# Nanobody design against a Deltaproteobacteria SH3 domain-containing protein

The starting design was a nanobody (VHH) of 114 residues, modelled against a largely helical patch of an SH3 domain-containing protein from a Deltaproteobacteria bacterium. All structures and changes in binding described here were computed, not measured.

Target sequence: MRIIRIAAATTLIGALFSITGCSHKLVGRGGETTVSVFPSKKDFDNVMSMKSQGGAEGMVGGLGETFMARKVVGDTPVKVLSSDSEGDEIQVLQGPDAGLRGYVAKDNVD

Starting nanobody: QVQLVESGGGLVQAGGSLRLSCAASGSIRSAFLVGWYRQAPGKQRELVAAIINVGIIGYADSVKGRFTLSRDNAKNTVYLQMNSLKPEDTAVYYCNVRVERSYWGQGTQVTVSS

A model of the two together, with the target as the first chain:
């Protein structure tokens, strides 16, 4: 049996394929093709709290998301740095946003 | 903890102007939101104007063009210039600073007579 390795001592072909795949990726929801990546959980929490309101507060929350969050295309590979009940702190692994760190909603990471 | 003290409210005739001030006990430069809400009798508190962290200012549609929000970071103070006041602007006005949660002042009454 040939063992294929990536800097590691031991891998099976199937295990290598699994290892060379991303651990996690961003997932758009509700028909969206991008995911909002917030600079921090605090910014995420504030934006989401305001967007749940109507009127001017909802509009200000939407402005907050538009100008504070980076939009990253779905299926982008990420590393999960930490998690809580509402979301994950991630780092983008590939693509034009590689290296970006931020906080995303729980259901935006698979 | 942030403590907020509002001033500048009062009674004014329709078409008049008032300037509200809100002095904060600490820096407001990095707050997520600094701004003003108002609550008229029998109504829910509503956002009037806010500066979002990145420097974007939002206004309620009912006050656009009449009210101007500004801040003086050196004085940790937020101002609401209210021009062309209408009886419908009558409310208690509350200063708000949002960081991990909202901090509120005690409110200042604005009464606009016709």
């Amino acid at each position: 049996m040939r063992i294929i390795r990536i800097a590691a001592a031991t891998t099976l072909i199937g295990a290598l394929f699994s290892i060379t795949g991303c651990s996690h990726k961003l997932v758009g929801r509700g028909g969206e093709t991008t995911v909002s990546v917030f600079p921090s959980k605090k910014d995420f929490d504030n934006v989401m709290s305001m967007k749940s309101q109507g009127g001017a507060e909802g509009m200000v929350g939407g402005l907050g998301e538009t100008f504070m969050a980076r939009k990253v295309v779905g299926d982008t590979p990420v590393k999960v740095l930490s998690s809580d009940s509402e979301g994950d702190e991630i780092q983008v692994l590939q693509g034009p946003d590689a290296g970006l760190r931020g906080y995303v909603a729980k259901d935006n990471v698979d | 903890q942030v403590q907020l003290v509002e001033s500048g409210g009062g009674l004014v005739q329709a078409g008049g102007s008032l300037r509200l001030s809100c002095a904060a006990s600490g820096s407001i430069r990095s707050a997520f939101l600094v701004g003003w809400y108002r609550q008229a009798p029998g109504k829910q508190r509503e956002l009037v104007a806010a500066i979002i962290n990145v420097g974007i200012i939002g206004y309620a549609d009912s006050v656009k063009g009449r009210f101007t929000l500004s801040r003086d970071n050196a004085k940790n103070t937020v101002y609401l210039q209210m021009n062309s006041l209408k009886p419908e602007d009558t409310a208690v006005y509350y200063c708000n600073v949002r960081v991990e949660r909202s901090y509120w002042g005690q409110g200042t009454q604005v009464t606009v007579s016709s």

Residues are numbered sequentially along each chain, without an antibody numbering scheme.

In CDR1, the nanobody's F32 lay against target N46, V47, M50 and M68, while L33 also touched M50. In CDR2, I52 met target V60 and L63, and I56 met F67. The framework took part too: Y37 hydrogen-bonded to target E57, and L47 rested on A56, E57 and V60. In CDR3, R98 lay along target N46 and M50 and formed a salt bridge with E57, while V99 made a backbone hydrogen bond to N46.

Each round made one substitution in the running best and was compared with it.

## Round 1: I52L

With I52L in CDR2, computed binding went up. Isoleucine had touched target V60 and L63, and leucine kept both while also reaching M68. The two side chains are the same size, but leucine branches farther from the backbone, which probably suited the shape of this hydrophobic patch. The variant became the running best.

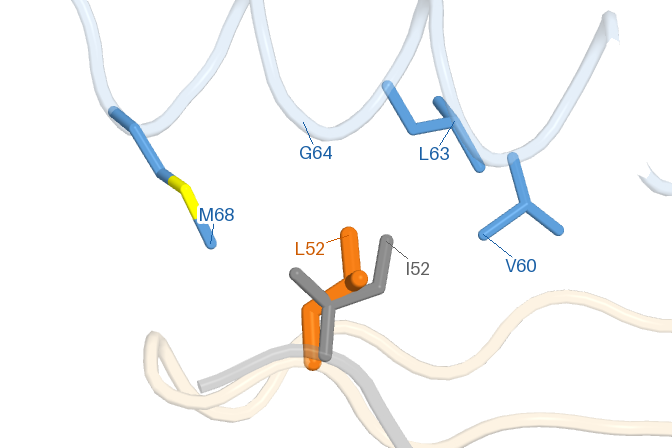
I52L near target V60, L63, G64 and M68, with the old side chain in gray, the new one in orange and target residues in blue. These views use one predicted model apiece and draw its polar contacts as dashes; a bond that most other predictions lack is treated as absent in the text.

## Round 2: F32E

F32E in CDR1 made predicted binding much weaker. The phenylalanine ring had covered target N46, V47, M50 and M68, whereas the glutamate variant could not be placed reliably on the target. Losing a broad nonpolar face was the likely cause, and a negative charge beside valine and methionine may have added to the cost.

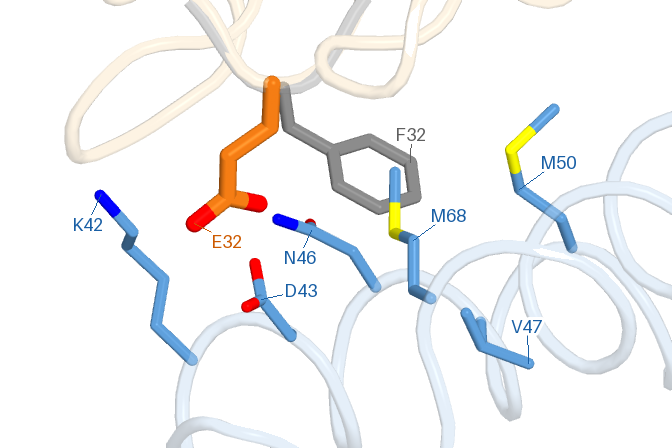
F32E laid onto the earlier design's pose, near target N46, V47, M50 and M68.

## Round 3: R98Y

R98Y in CDR3 underperformed badly in silico. Arginine had run alongside target N46 and M50 and paired with E57, but tyrosine gave no trustworthy model of the complex. A rigid, neutral ring presumably could not replace a long, flexible side chain with a charged, hydrogen-bonding tip.

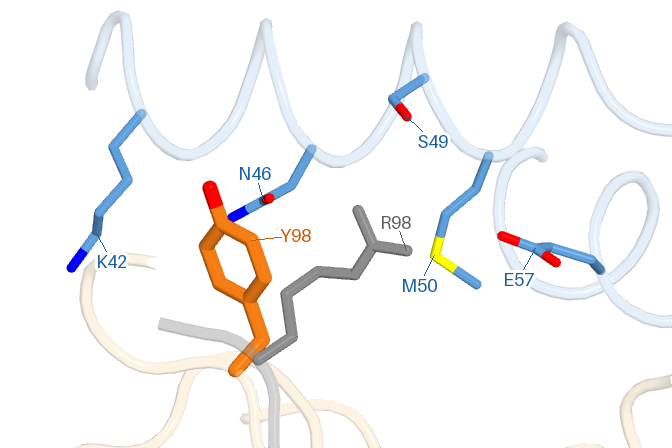
R98Y laid onto the earlier design's pose, near target N46, S49, M50 and E57.

## Round 4: R98M

Predicted affinity was far lower with R98M. Methionine resembles the flexible stem of arginine and might in principle lie against target N46 and M50, but it lacks the tip that had paired with E57. The variant's position on the target was uncertain, suggesting that a nonpolar stem alone was insufficient.

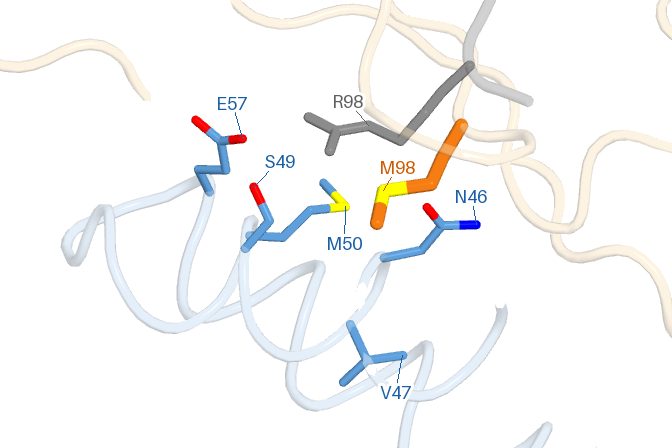
R98M with target N46, V47, S49, M50 and E57.

## Round 5: I56R

The I56R variant was predicted to bind more weakly. Both the old and the new CDR2 side chain touched target F67, so the contacts did not explain the drop. Arginine can stack against aromatic rings, but a compact hydrophobic residue may have suited this one better. I56 stayed.

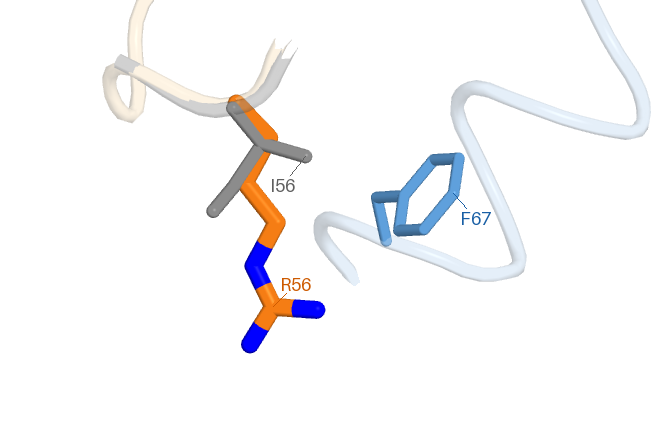
I56R beside target F67, with the old binder laid onto the new pose.

## Round 6: V54Y

V54Y, also in CDR2, lowered computed binding. Valine had rested against target M68 in the running best, while the tyrosine variant had no dependable binding position. The much larger ring may have been hard to accommodate where the loop met the target.

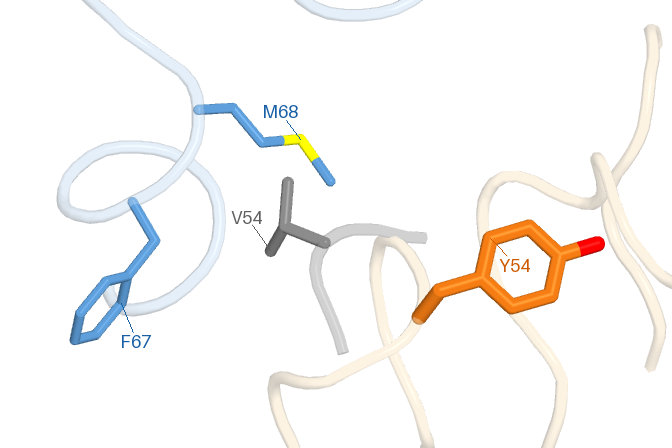
V54Y laid onto the earlier design's pose, near target F67 and M68.

## Round 7: L52G

Computed binding fell sharply with L52G. Leucine had touched target V60, L63 and M68, and glycine left no side chain to do so. The complex could no longer be modelled with confidence, probably because a hydrophobic surface was left uncovered, and perhaps because glycine loosened CDR2.

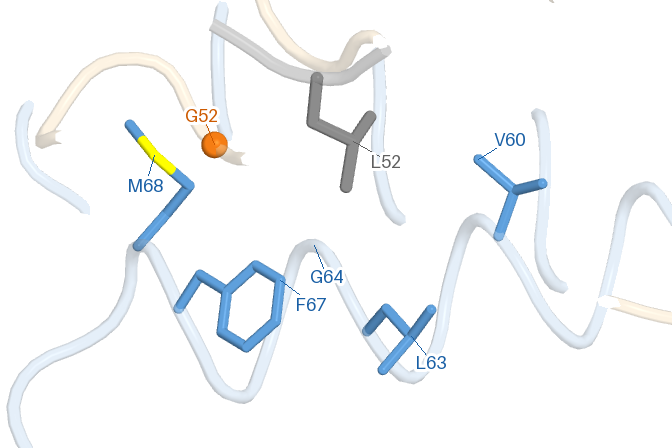
L52G with target V60, L63, G64, F67 and M68.

## Round 8: R98F

R98F was predicted to bind far more weakly. Arginine's contacts with target N46, M50 and E57 gave way to an uncertain arrangement of the two proteins. Together with tyrosine and methionine, phenylalanine suggested that bulk could not substitute for arginine's polar end.

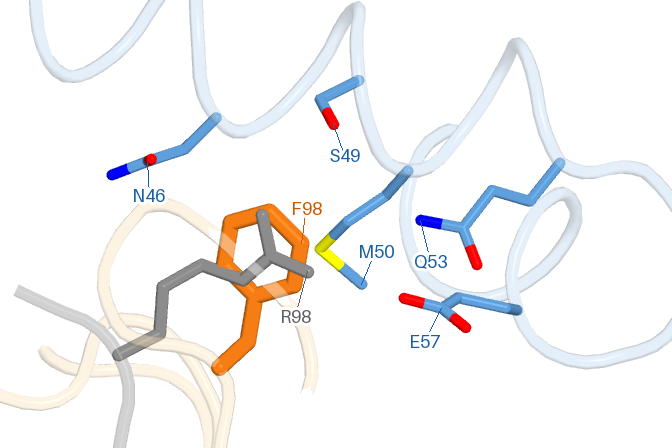
R98F with target N46, S49, M50, Q53 and E57.

## Round 9: F32S

With F32S, predicted affinity was much lower. Serine is too short to span target N46, V47, M50 and M68 as the ring had, and no reliable complex emerged. Because serine is neutral, the result pointed to the missing ring, rather than charge alone, as the problem at this position.

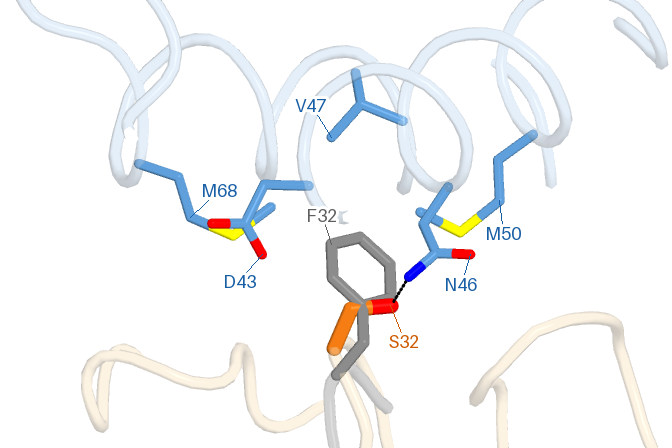
F32S with target D43, N46, V47, M50 and M68.

## Round 10: L52Q

L52Q underperformed the running best by a wide margin in silico, and its placement on the target was doubtful. Glutamine is close to leucine in size, but its amide would find few hydrogen-bond partners among target V60, L63 and M68. The position appeared to need hydrophobic character as well as volume.

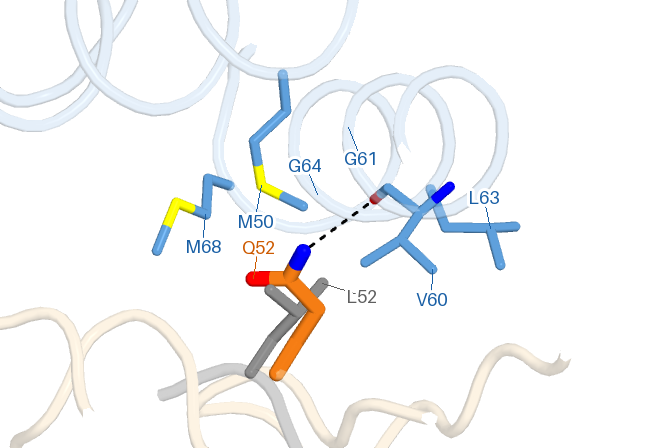
L52Q with target M50, V60, L63, G64 and M68.

## Round 11: L33I

Predicted binding was weaker after L33I in CDR1. Isoleucine still touched target M50, but contacts disappeared elsewhere: the nanobody's F32 left target V47, V54 left M68, and V99 lost its backbone hydrogen bond to N46. Branching next to the backbone may have shifted how the nanobody sat.

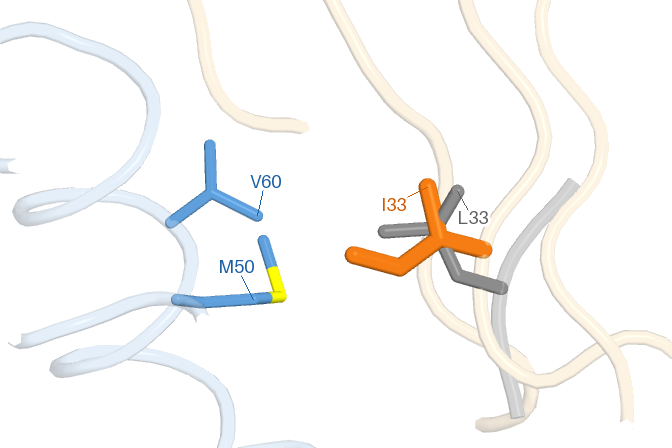
L33I with target M50 and V60.

## Round 12: L33P

L33P sent computed binding steeply down. Leucine had reached target M50, while the proline variant yielded no credible docked structure. Proline is shorter, restricts the backbone and removes its amide hydrogen, so it may have both given up that contact and distorted CDR1 next to F32.

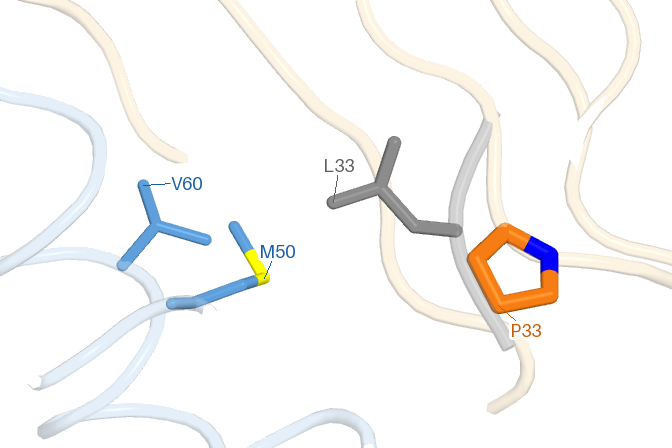
L33P laid onto the earlier design's pose, near target M50 and V60.

## Round 13: R98S

For R98S, predicted affinity was far lower, and the binding geometry was unresolved. Serine can form hydrogen bonds, but it is too short to follow arginine's path along target N46 and M50 toward E57. The position seemed to need reach and a strongly polar tip together.

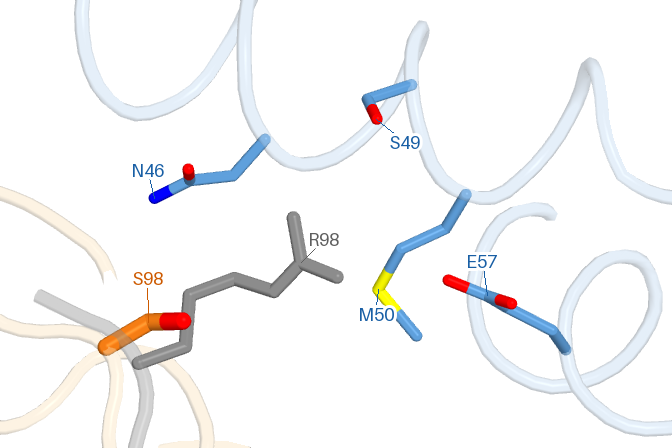
R98S with target N46, S49, M50 and E57.

## Round 14: F32N

The F32N variant was predicted to bind much more weakly and could not be docked with any certainty. Asparagine has a flat end group, but it is small and polar. Like glutamate and serine, it was probably a poor replacement for the ring that had covered target N46, V47, M50 and M68.

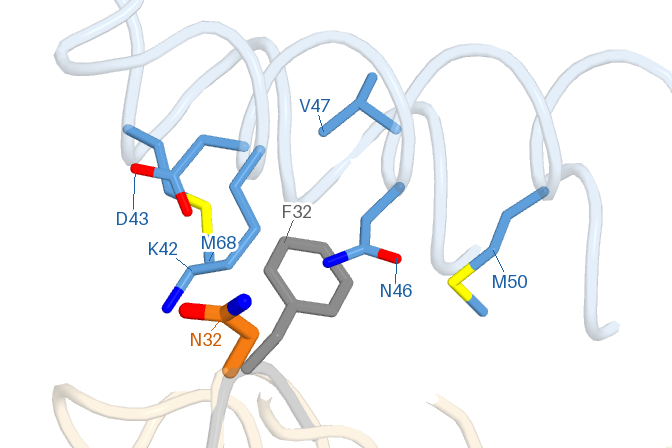
F32N laid onto the earlier design's pose, near target N46, V47, M50 and M68.

## Round 15: G58F

With G58F in CDR2, computed binding went up sharply. Glycine had only grazed target V60 and L63, whereas phenylalanine lay against A56, M59 and V60, probably burying hydrophobic surface that had been left open.

Elsewhere, the nanobody's F32 lost contact with target M50, and R98 lost its salt bridge with E57. That ion pair was therefore dispensable in this model, and may not have been the whole reason arginine was favored. The variant, carrying I52L/G58F, became the running best.

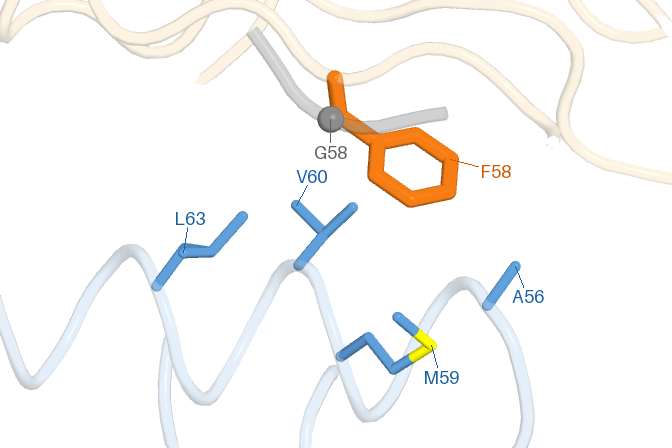
G58F with target A56, M59, V60 and L63.

## Round 16: F32V

F32V made predicted binding far weaker. In the new running best, the ring had touched target N46, V47 and M68, and with valine the model of the complex became unreliable. Since valine is nonpolar, hydrophobicity alone seemed insufficient. The size and flat shape of phenylalanine offered the simplest explanation for all the variants here.

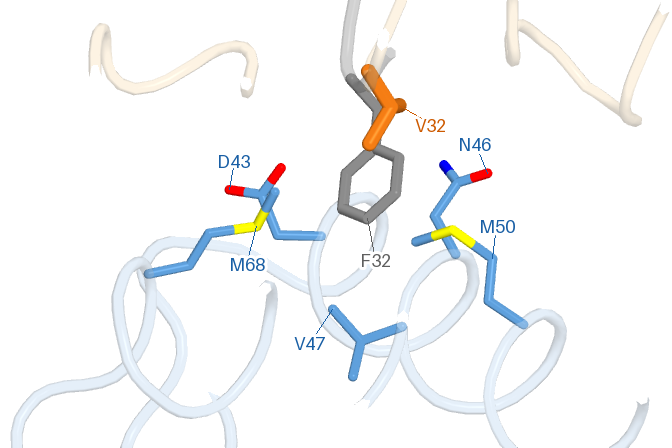
F32V with target D43, N46, V47, M50 and M68.

## Round 17: S30E

S30E in CDR1 left predicted affinity essentially unchanged. Serine had made only glancing contact with target K42. The glutamate variant formed a backbone hydrogen bond to that lysine but no salt bridge, so the new charge apparently added little at the edge of the interface. S30 was retained.

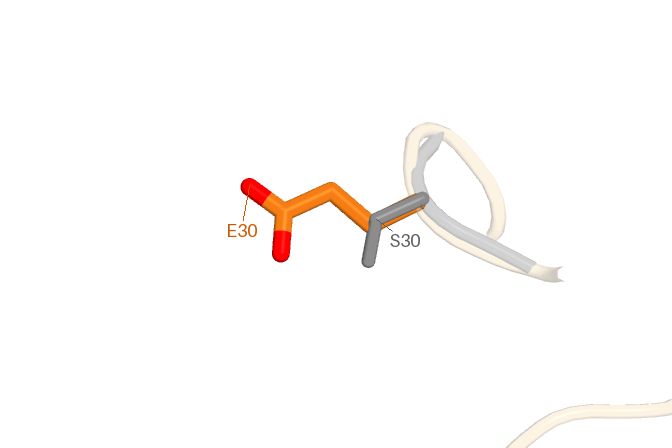
S30E, with no target residue close enough to be drawn.

## Round 18: L33I

L33I, now made alongside F58, again underperformed in silico. Contact with target M50 persisted. The nanobody's F32 gained contacts with target D43 and M50, and Y37 with A56, but Y37 lost its hydrogen bond to E57 and L47 left A56 and E57. The details differed from round 11, yet both results suggested that isoleucine unsettled the wider fit.

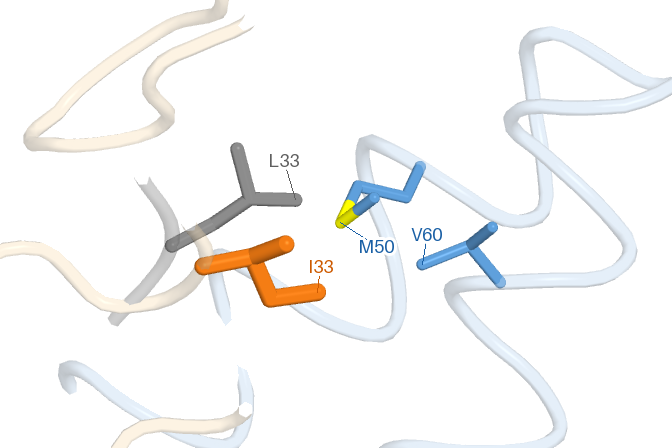
L33I in the F58 background, with target M50 and V60.

## Round 19: N53R

The N53R variant was predicted to bind more tightly. Asparagine in CDR2 had scarcely reached target D43 and M68, whereas arginine formed a salt bridge with D43 and lay against M68. Its charged tip and nonpolar stem plausibly suited this pairing of an acid and a methionine.

The nanobody's F32 also gained contact with target D43 and R98 gained a hydrogen bond to S49, while L52 lost contact with V60. The substitution was kept.

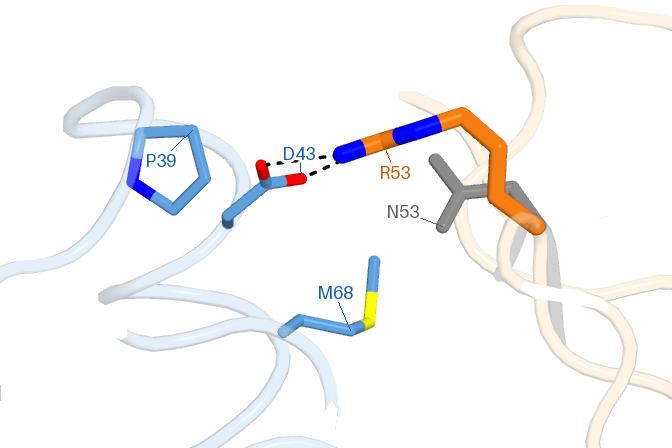
N53R with target P39, D43 and M68.

## The final design

The best design overall carried I52L/N53R/G58F, all in CDR2. Its predicted binding was much stronger than that of the starting nanobody, and its interface was modelled with confidence.

Final nanobody: QVQLVESGGGLVQAGGSLRLSCAASGSIRSAFLVGWYRQAPGKQRELVAAILRVGIIFYADSVKGRFTLSRDNAKNTVYLQMNSLKPEDTAVYYCNVRVERSYWGQGTQVTVSS

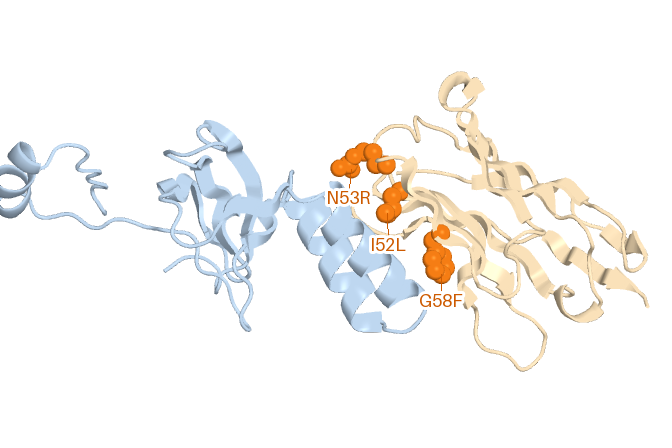
The whole final complex, with the target in pale blue, the nanobody in pale orange and the side chains that differ from the start as orange spheres.

## What the predictions favored

The predictions favored broad hydrophobic coverage of the target's helices by CDR2. Phenylalanine at nanobody position 58 gave the largest gain and finally covered target A56, M59, V60 and L63. Leucine suited position 52, against target L63. The compact V54 lay against target F67 and M68, and I56 against F67. In CDR1, the preferred residues were the large aromatic F32, over target D43, N46, V47 and M68, and L33, against M50.

Polar contacts were favored from long side chains. The nanobody's R53 paired with target D43. R98 lay along target N46 and M50 and ended with hydrogen bonds to N46 and S49, without its original salt bridge. Framework Y37 and L47 near target E57, and the V99 backbone bond to N46, completed the interface, although these positions were never varied.

The predictions argued most strongly against smaller or polar residues at 32, glycine or glutamine at 52, proline at 33, and every replacement tried for R98. Isoleucine at 33, tyrosine at 54 and arginine at 56 were also disfavored, and glutamate at 30 brought no computed benefit.